The target is the preprotein translocase subunit SecB from Bacteroidota, or possibly one domain of it: MIAKKSDLILTKFSVINSHITFIPDLNDAEEIIPANYFDQYLVDLDFNVEYNDEHDMFRIVVSVRINDHNSKDENIPGYSIHVVGIAFFKFDEKTELNNEQKLQLLSTSGLSICITNLRAFIANHTTSFPWGPYSFYAIDVQDLLASKQNQTITE

The starting design is a 76-residue minibinder: MSKKLTKEQMEKAKERLKKFYPDAEYEIDGNVIIMYLSEEQYSKTPPSGPSEELLDKIDDGWVNLKLVKRPKKKKR

Here is the predicted structure of the unmutated complex.
Amino acid sequence: MIAKKSDLILTKFSVINSHITFIPDLNDAEEIIPANYFDQYLVDLDFNVEYNDEHDMFRIVVSVRINDHNSKDENIPGYSIHVVGIAFFKFDEKTELNNEQKLQLLSTSGLSICITNLRAFIANHTTSFPWGPYSFYAIDVQDLLASKQNQTITE
Amino acid sequence: MSKKLTKEQMEKAKERLKKFYPDAEYEIDGNVIIMYLSEEQYSKTPPSGPSEELLDKIDDGWVNLKLVKRPKKKKR
């Protein structure tokens, strides 16, 4: 089956800020960690959609925090991560999508592209760390969108 | 150095966005355009709004979009 090309075009993804730290486990620092150890890391994601009228383009600014609490004493052994990335998008010139469909595609496919790029960046940059590459769990994008809607209440 | 948008640039961006959502109400607050959407539009539109963490880190001439549900006050 040949996959159809999307009308949403990622033109660039860049990481603009990254902080990845290893926190040793002083009680058992070198043993084999369980395969599911990283599943306990909660993945805190946030994002903004932005617009540029000179280029008629949208971008998504995305942030992920993993085991990176306001109180550093709450951080557990392993990785502590904070990464900020930016994805730039345009729509194919010949698109038949209406404005509602464009924004829906941006929030679904665009956000998924951001999450995938963050996961890849983190996995690649943790490869040389003591516990090896870390790839965070799959994200329920619909729940993430619903959670963001609750944050943007005017009442 | 961060690139700040002028009032004229923000108004131009707002007018461009109106072609995208002609029935929405618009408000400018610094580098944020607040789009007041009907309940129907809001339910079909991707959520967006500035977070404290992200807003202050990236000020390079892009307009942050904040989407809010229009109050259901009676207009007669």

The site spans a target strand running through Val49 and Tyr51, the strands beside it, and helices carrying Leu103 and Gln149. Every structure and binding effect here is computed, with nothing measured.

Binder Pro71, in a loop, has no steady target contact. Is p.Pro71Leu predicted to help or harm binding? It harms it, and the complex can no longer be modelled confidently. Contacts don't explain this, though proline's rigidity may matter to the loop.

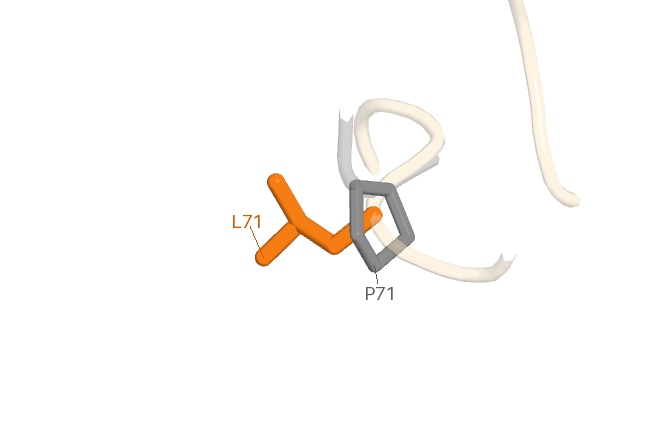
The site of p.Pro71Leu, with the old side chain gray and the new one orange; target residues, blue in these close-ups, are too distant to appear. Each close-up shows one of several predicted models, with close polar atoms joined by dashes; only those that persist from model to model count as bonds in the text.

Binder Leu17, in the first helix, rests against target Tyr51. Does p.Leu17Ile leave predicted binding better or worse? Worse, with the binder's placement uncertain. Isoleucine is equally hydrophobic but branches nearer the backbone, which may suit this helical spot less well.

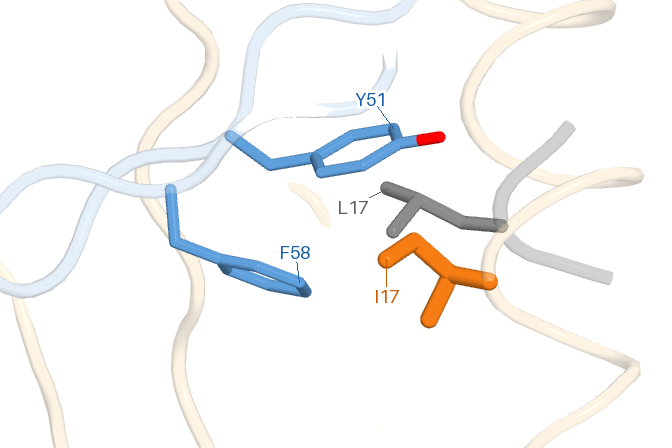
The substitution p.Leu17Ile beside target Tyr51 and Phe58.

Binder Pro47, in a loop, lies against target Leu145, Lys148 and Gln149. Which way does predicted affinity move with p.Pro47Leu? Sharply upward, making this the best design so far. Leu47 contacts target Val49 and Ser107 instead, while binder Pro46 meets target Gln149. A longer hydrophobic side chain probably anchors the loop between the target's strand and helix, outweighing a lost salt bridge from binder Arg16 to target Asp56.

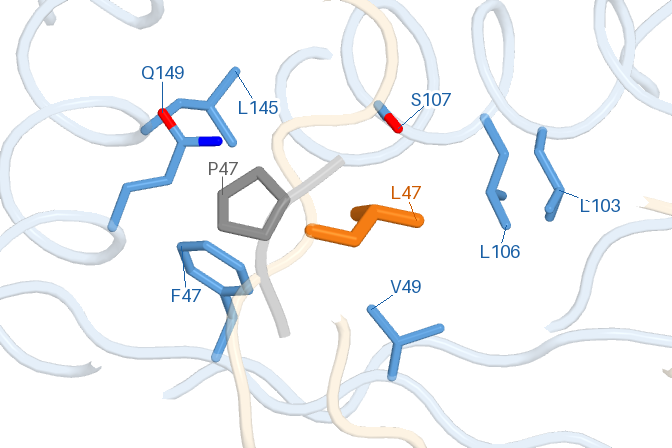
The substitution p.Pro47Leu among target Val49, Leu103, Ser107, Leu145 and Gln149.

Binder Tyr21, just past the first helix, touches target Glu100 and Leu103. Is modelled binding tighter, looser or the same with p.Tyr21Phe? Much looser, and no reliable arrangement emerges. Only a hydroxyl is removed, so that polar group may suit the edge of the site near target Glu100.

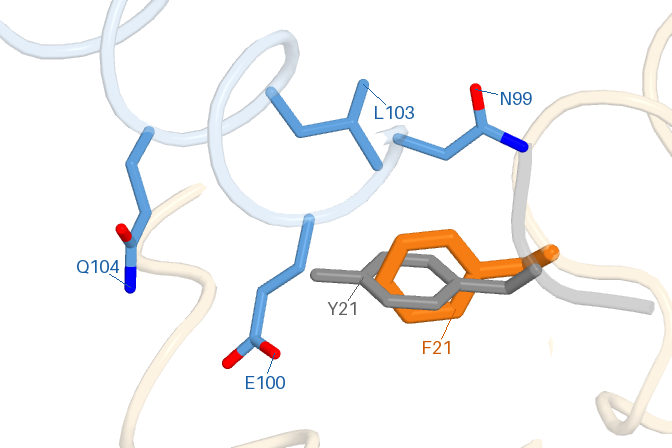
The substitution p.Tyr21Phe near target Asn99, Glu100, Leu103 and Gln104.

Binder Lys57, in a loop, leans on target Val61. Is the target predicted to be held more firmly with p.Lys57Ile? No, far less firmly. Ile57 reaches target Ile16, but binder Lys19 loses its salt bridge to target Asp56. The new hydrophobic contact may come at the cost of shifting the binder.

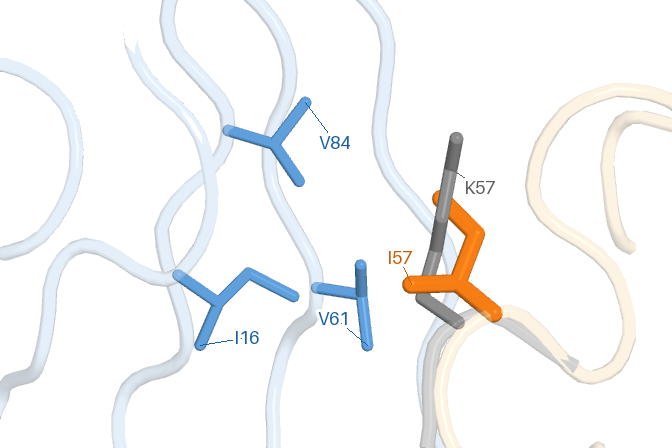
The substitution p.Lys57Ile near target Ile16, Val61 and Val84.

Binder Tyr42, in the second helix, lies against target Gln149 and forms a backbone hydrogen bond to it. If p.Tyr42Ser were the only change, would predicted binding stay the same? No, it would fall steeply. Ser42 keeps the bond but loses the packing, and binder Ser48 and Ser51 lose hydrogen bonds to the same target helix. The ring probably steadies this side of the interface.

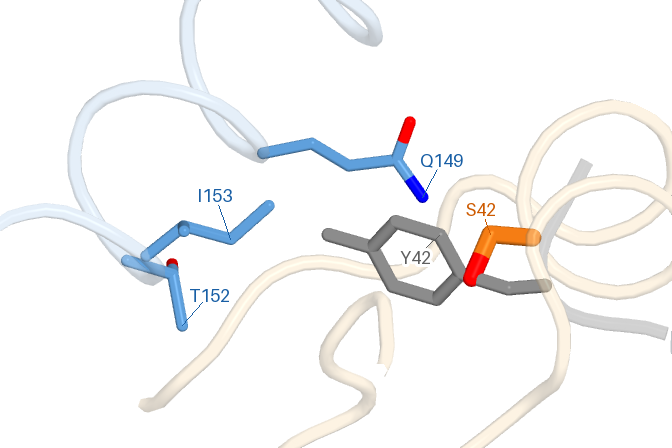
The substitution p.Tyr42Ser beside target Gln149, Thr152 and Ile153.

Binder Ser48, in a loop, touches target Lys148 and hydrogen-bonds to the backbone of target Gln149. Does p.Ser48Trp help or harm modelled binding? It harms it. Trp48 still meets target Lys148, without the hydrogen bond, and may be too bulky for this stretch of loop.

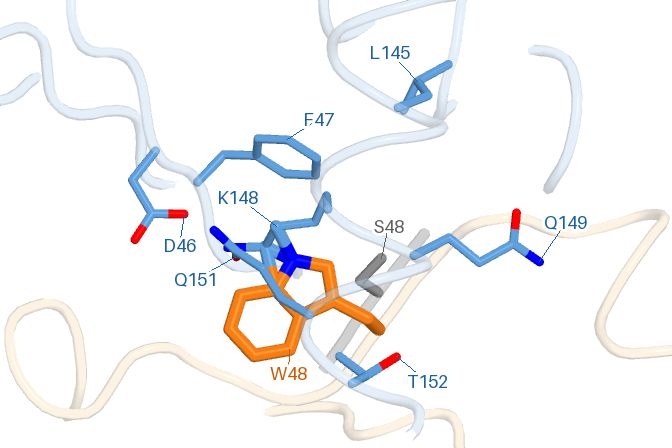
The substitution p.Ser48Trp near target Asp46, Phe47, Lys148 and Gln149.

With binder Ser48 still against target Lys148 and Gln149, is p.Ser48Phe expected to bind better or worse than the best design so far? Worse. Phe48 turns toward target Val49, Leu103 and Leu106, and binder Ser51 loses its hydrogen bond to target Lys148. Even with hydrophobic partners, a large ring seems to disturb the loop.

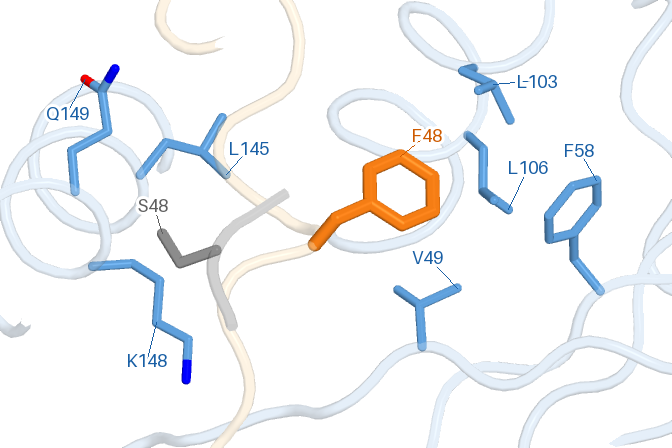
The substitution p.Ser48Phe among target Val49, Leu103, Leu106 and Lys148.

Binder Pro22, in the loop after the first helix, makes no lasting contact with the target. In which direction does p.Pro22Arg move computed affinity? Upward, and it joins Leu47 in the best design so far. Arg22 finds no steady partner either, but binder Tyr21 gains a hydrogen bond to target Gln104. The benefit may be indirect, through a freer backbone or a positive charge near target Glu100.

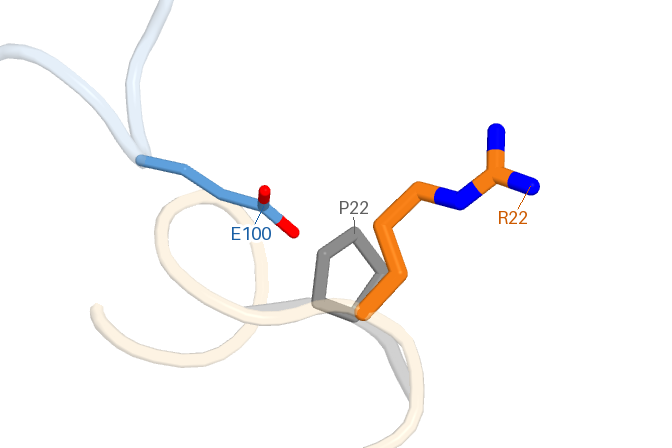
The substitution p.Pro22Arg near target Glu100.

Binder Leu47 now sits against target Val49, Leu106 and Ser107. What is the predicted verdict on p.Leu47Pro: tighter, looser or the same? Far looser. Proline returns to target Leu145, Lys148 and Gln149, and binder Tyr21 and Tyr42 lose hydrogen bonds. This reversal supports the reading of leucine as an anchor.

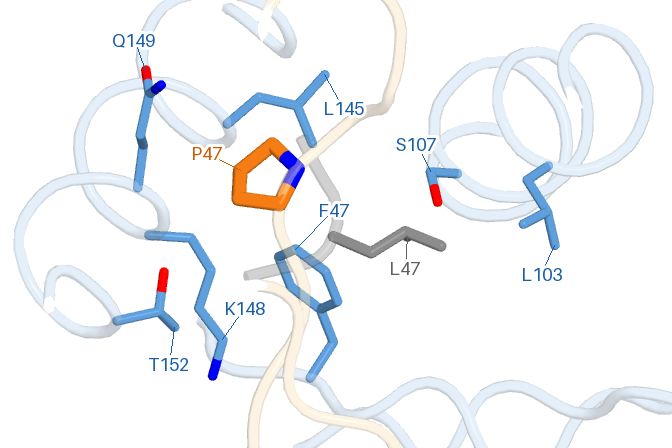
The substitution p.Leu47Pro near target Ser107, Leu145, Lys148 and Gln149.

Binder Trp62, in a loop, spreads across target Glu50, Tyr51, Asn52, Met57, Phe58, Arg59 and Phe88. Does p.Trp62Lys give a firmer modelled hold? No, a much weaker one, and the binder has no dependable position. A slim, charged lysine presumably cannot replace the broad ring covering these strands.

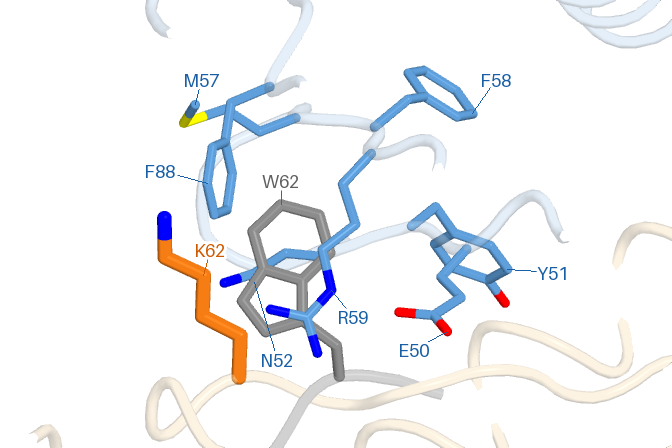
The substitution p.Trp62Lys among target Glu50, Tyr51, Met57, Arg59 and Phe88.

Binder Leu54, in a loop, nestles against target Asp46, Phe47, Asn48 and Val61. Would computed binding remain the same with p.Leu54Pro alone? No, it would drop greatly. Pro54 has no stable contact, and binder Ser48 and Gly49 let go of target Lys148. Proline probably both removes the packing and bends the loop away.

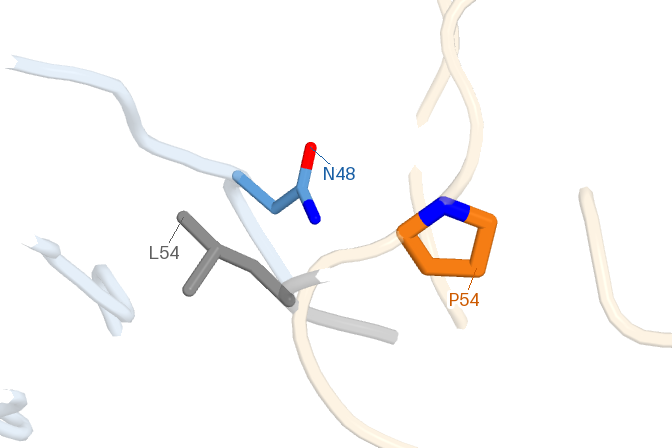
The substitution p.Leu54Pro near target Asn48, with the old binder laid onto the new pose.

Binder Leu55, next along the loop, only grazes target Asn48. Is p.Leu55Ala expected to help or harm binding? It harms it. Ala55 grazes the same residue, but binder Ile58 comes away from target Ile16 and Ile86. The leucine may therefore support the loop's shape.

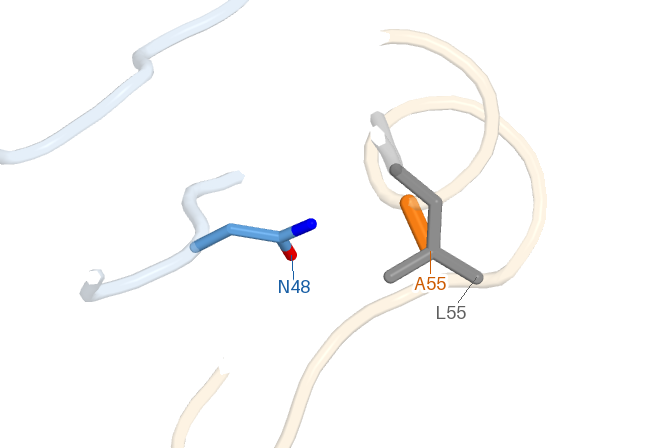
The substitution p.Leu55Ala beside target Asn48.

Binder Ile58, in that loop, contacts target Ile16 and Ile86. Is predicted binding better or worse with p.Ile58Arg? Neither; it looks about equal, and isoleucine stays. Arg58 gives up those contacts and lies near the like charge of target Arg59. Both would ordinarily cost something, so the contacts leave this tolerance unexplained.

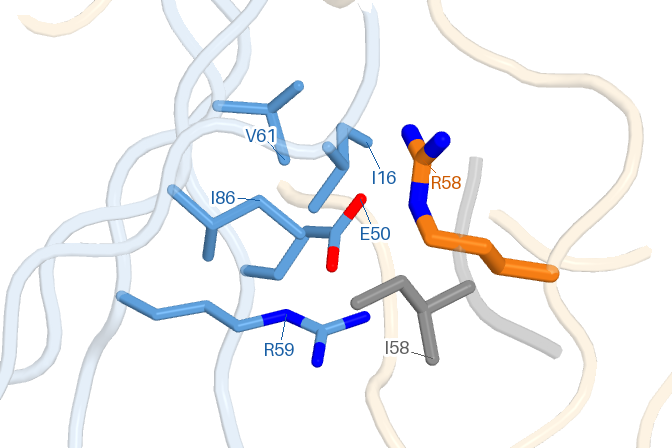
The substitution p.Ile58Arg near target Ile16, Arg59, Val61 and Ile86.

Binder Ser48 touches target Lys148 and Gln149, hydrogen-bonding to the latter's backbone. Where does predicted affinity go with p.Ser48Gly? Upward, so glycine enters the best design so far. Gly48 merely brushes the target helix, but binder Gly49 gains a backbone hydrogen bond to target Thr152, which binder Lys66 now also touches. Since both large rings fared worse here, smallness and flexibility seem to matter more than serine's hydrogen bond.

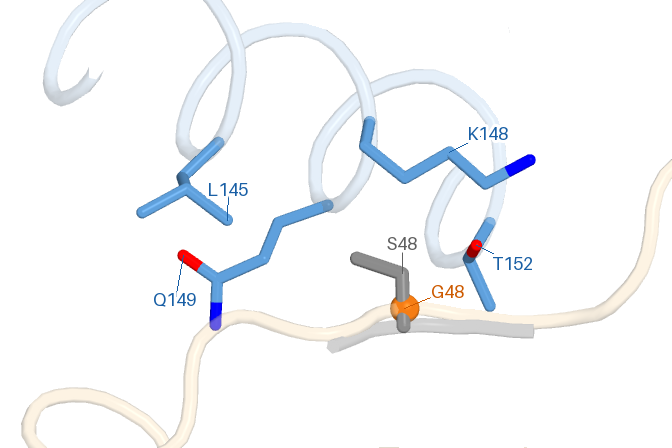
The substitution p.Ser48Gly beside target Leu145, Lys148, Gln149 and Thr152.

Binder Lys12, in the first helix, makes glancing contact with target Asp53. Does p.Lys12Ala make modelled binding tighter, looser or the same? About the same, and lysine is kept. Ala12 is just as peripheral, suggesting that the charge contributes little.

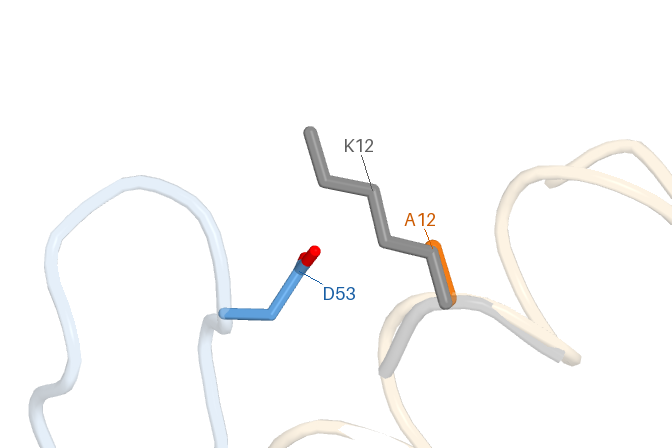
The substitution p.Lys12Ala near target Asp53.

Binder Lys66, in the third strand, rests on target Thr152. Is the target expected to be bound more firmly with p.Lys66Phe? No, much less firmly. Phe66 only skims target Gln151, and binder Tyr21 and Tyr42 lose hydrogen bonds. A rigid ring may fit this polar surface poorly and displace the binder.

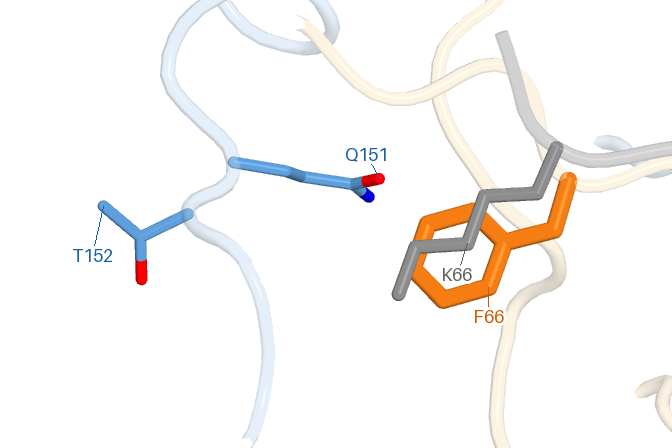
The substitution p.Lys66Phe near target Gln151 and Thr152.

The best design overall carries p.Pro22Arg + p.Pro47Leu + p.Ser48Gly, and is predicted to bind far better than the start, with a confidently modelled interface: MSKKLTKEQMEKAKERLKKFYRDAEYEIDGNVIIMYLSEEQYSKTPLGGPSEELLDKIDDGWVNLKLVKRPKKKKR

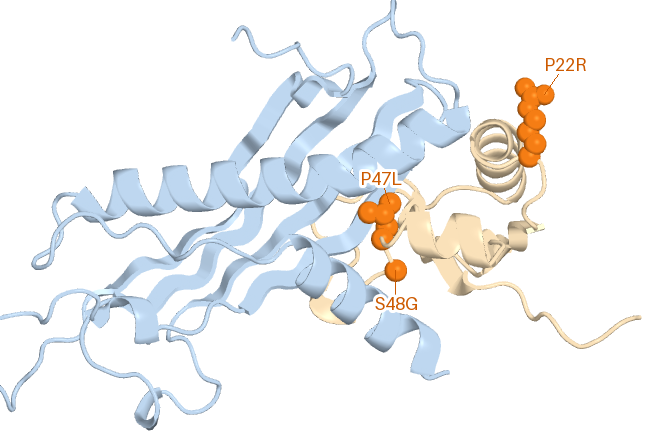
The whole final complex, with the target pale blue, the binder pale orange and the side chains that differ from the start as orange spheres.

Along the target's strands, the predictions favor hydrophobic cover of the right shape: binder Trp62 over target Tyr51 through Phe88, Leu17 against target Tyr51, Leu54 by target Phe47 and Asn48, and Leu47 reaching target Val49 and Ser107. Binder Val63 and Leu65, never varied, pair their backbones with target Tyr51 and Val49.

Toward the target's helices, they favor tyrosines at binder positions 21 and 42, facing target Gln104 and Gln149, a tiny glycine at 48, and a flexible, polar lysine at 66 beside target Thr152. They also prefer binder Arg22, Leu55 and Pro71 to the alternatives tried, despite little direct contact, while binder positions 12 and 58 each tolerate a very different residue.

In the binder, the predictions argue against proline at 47 or 54, large rings at 48 or 66, isoleucine at 17 or 57, and trimming the aromatic side chains at 21, 42 or 62. A new hydrophobic contact does not by itself improve predicted binding, and seems to pay only when the surrounding interface can accommodate it.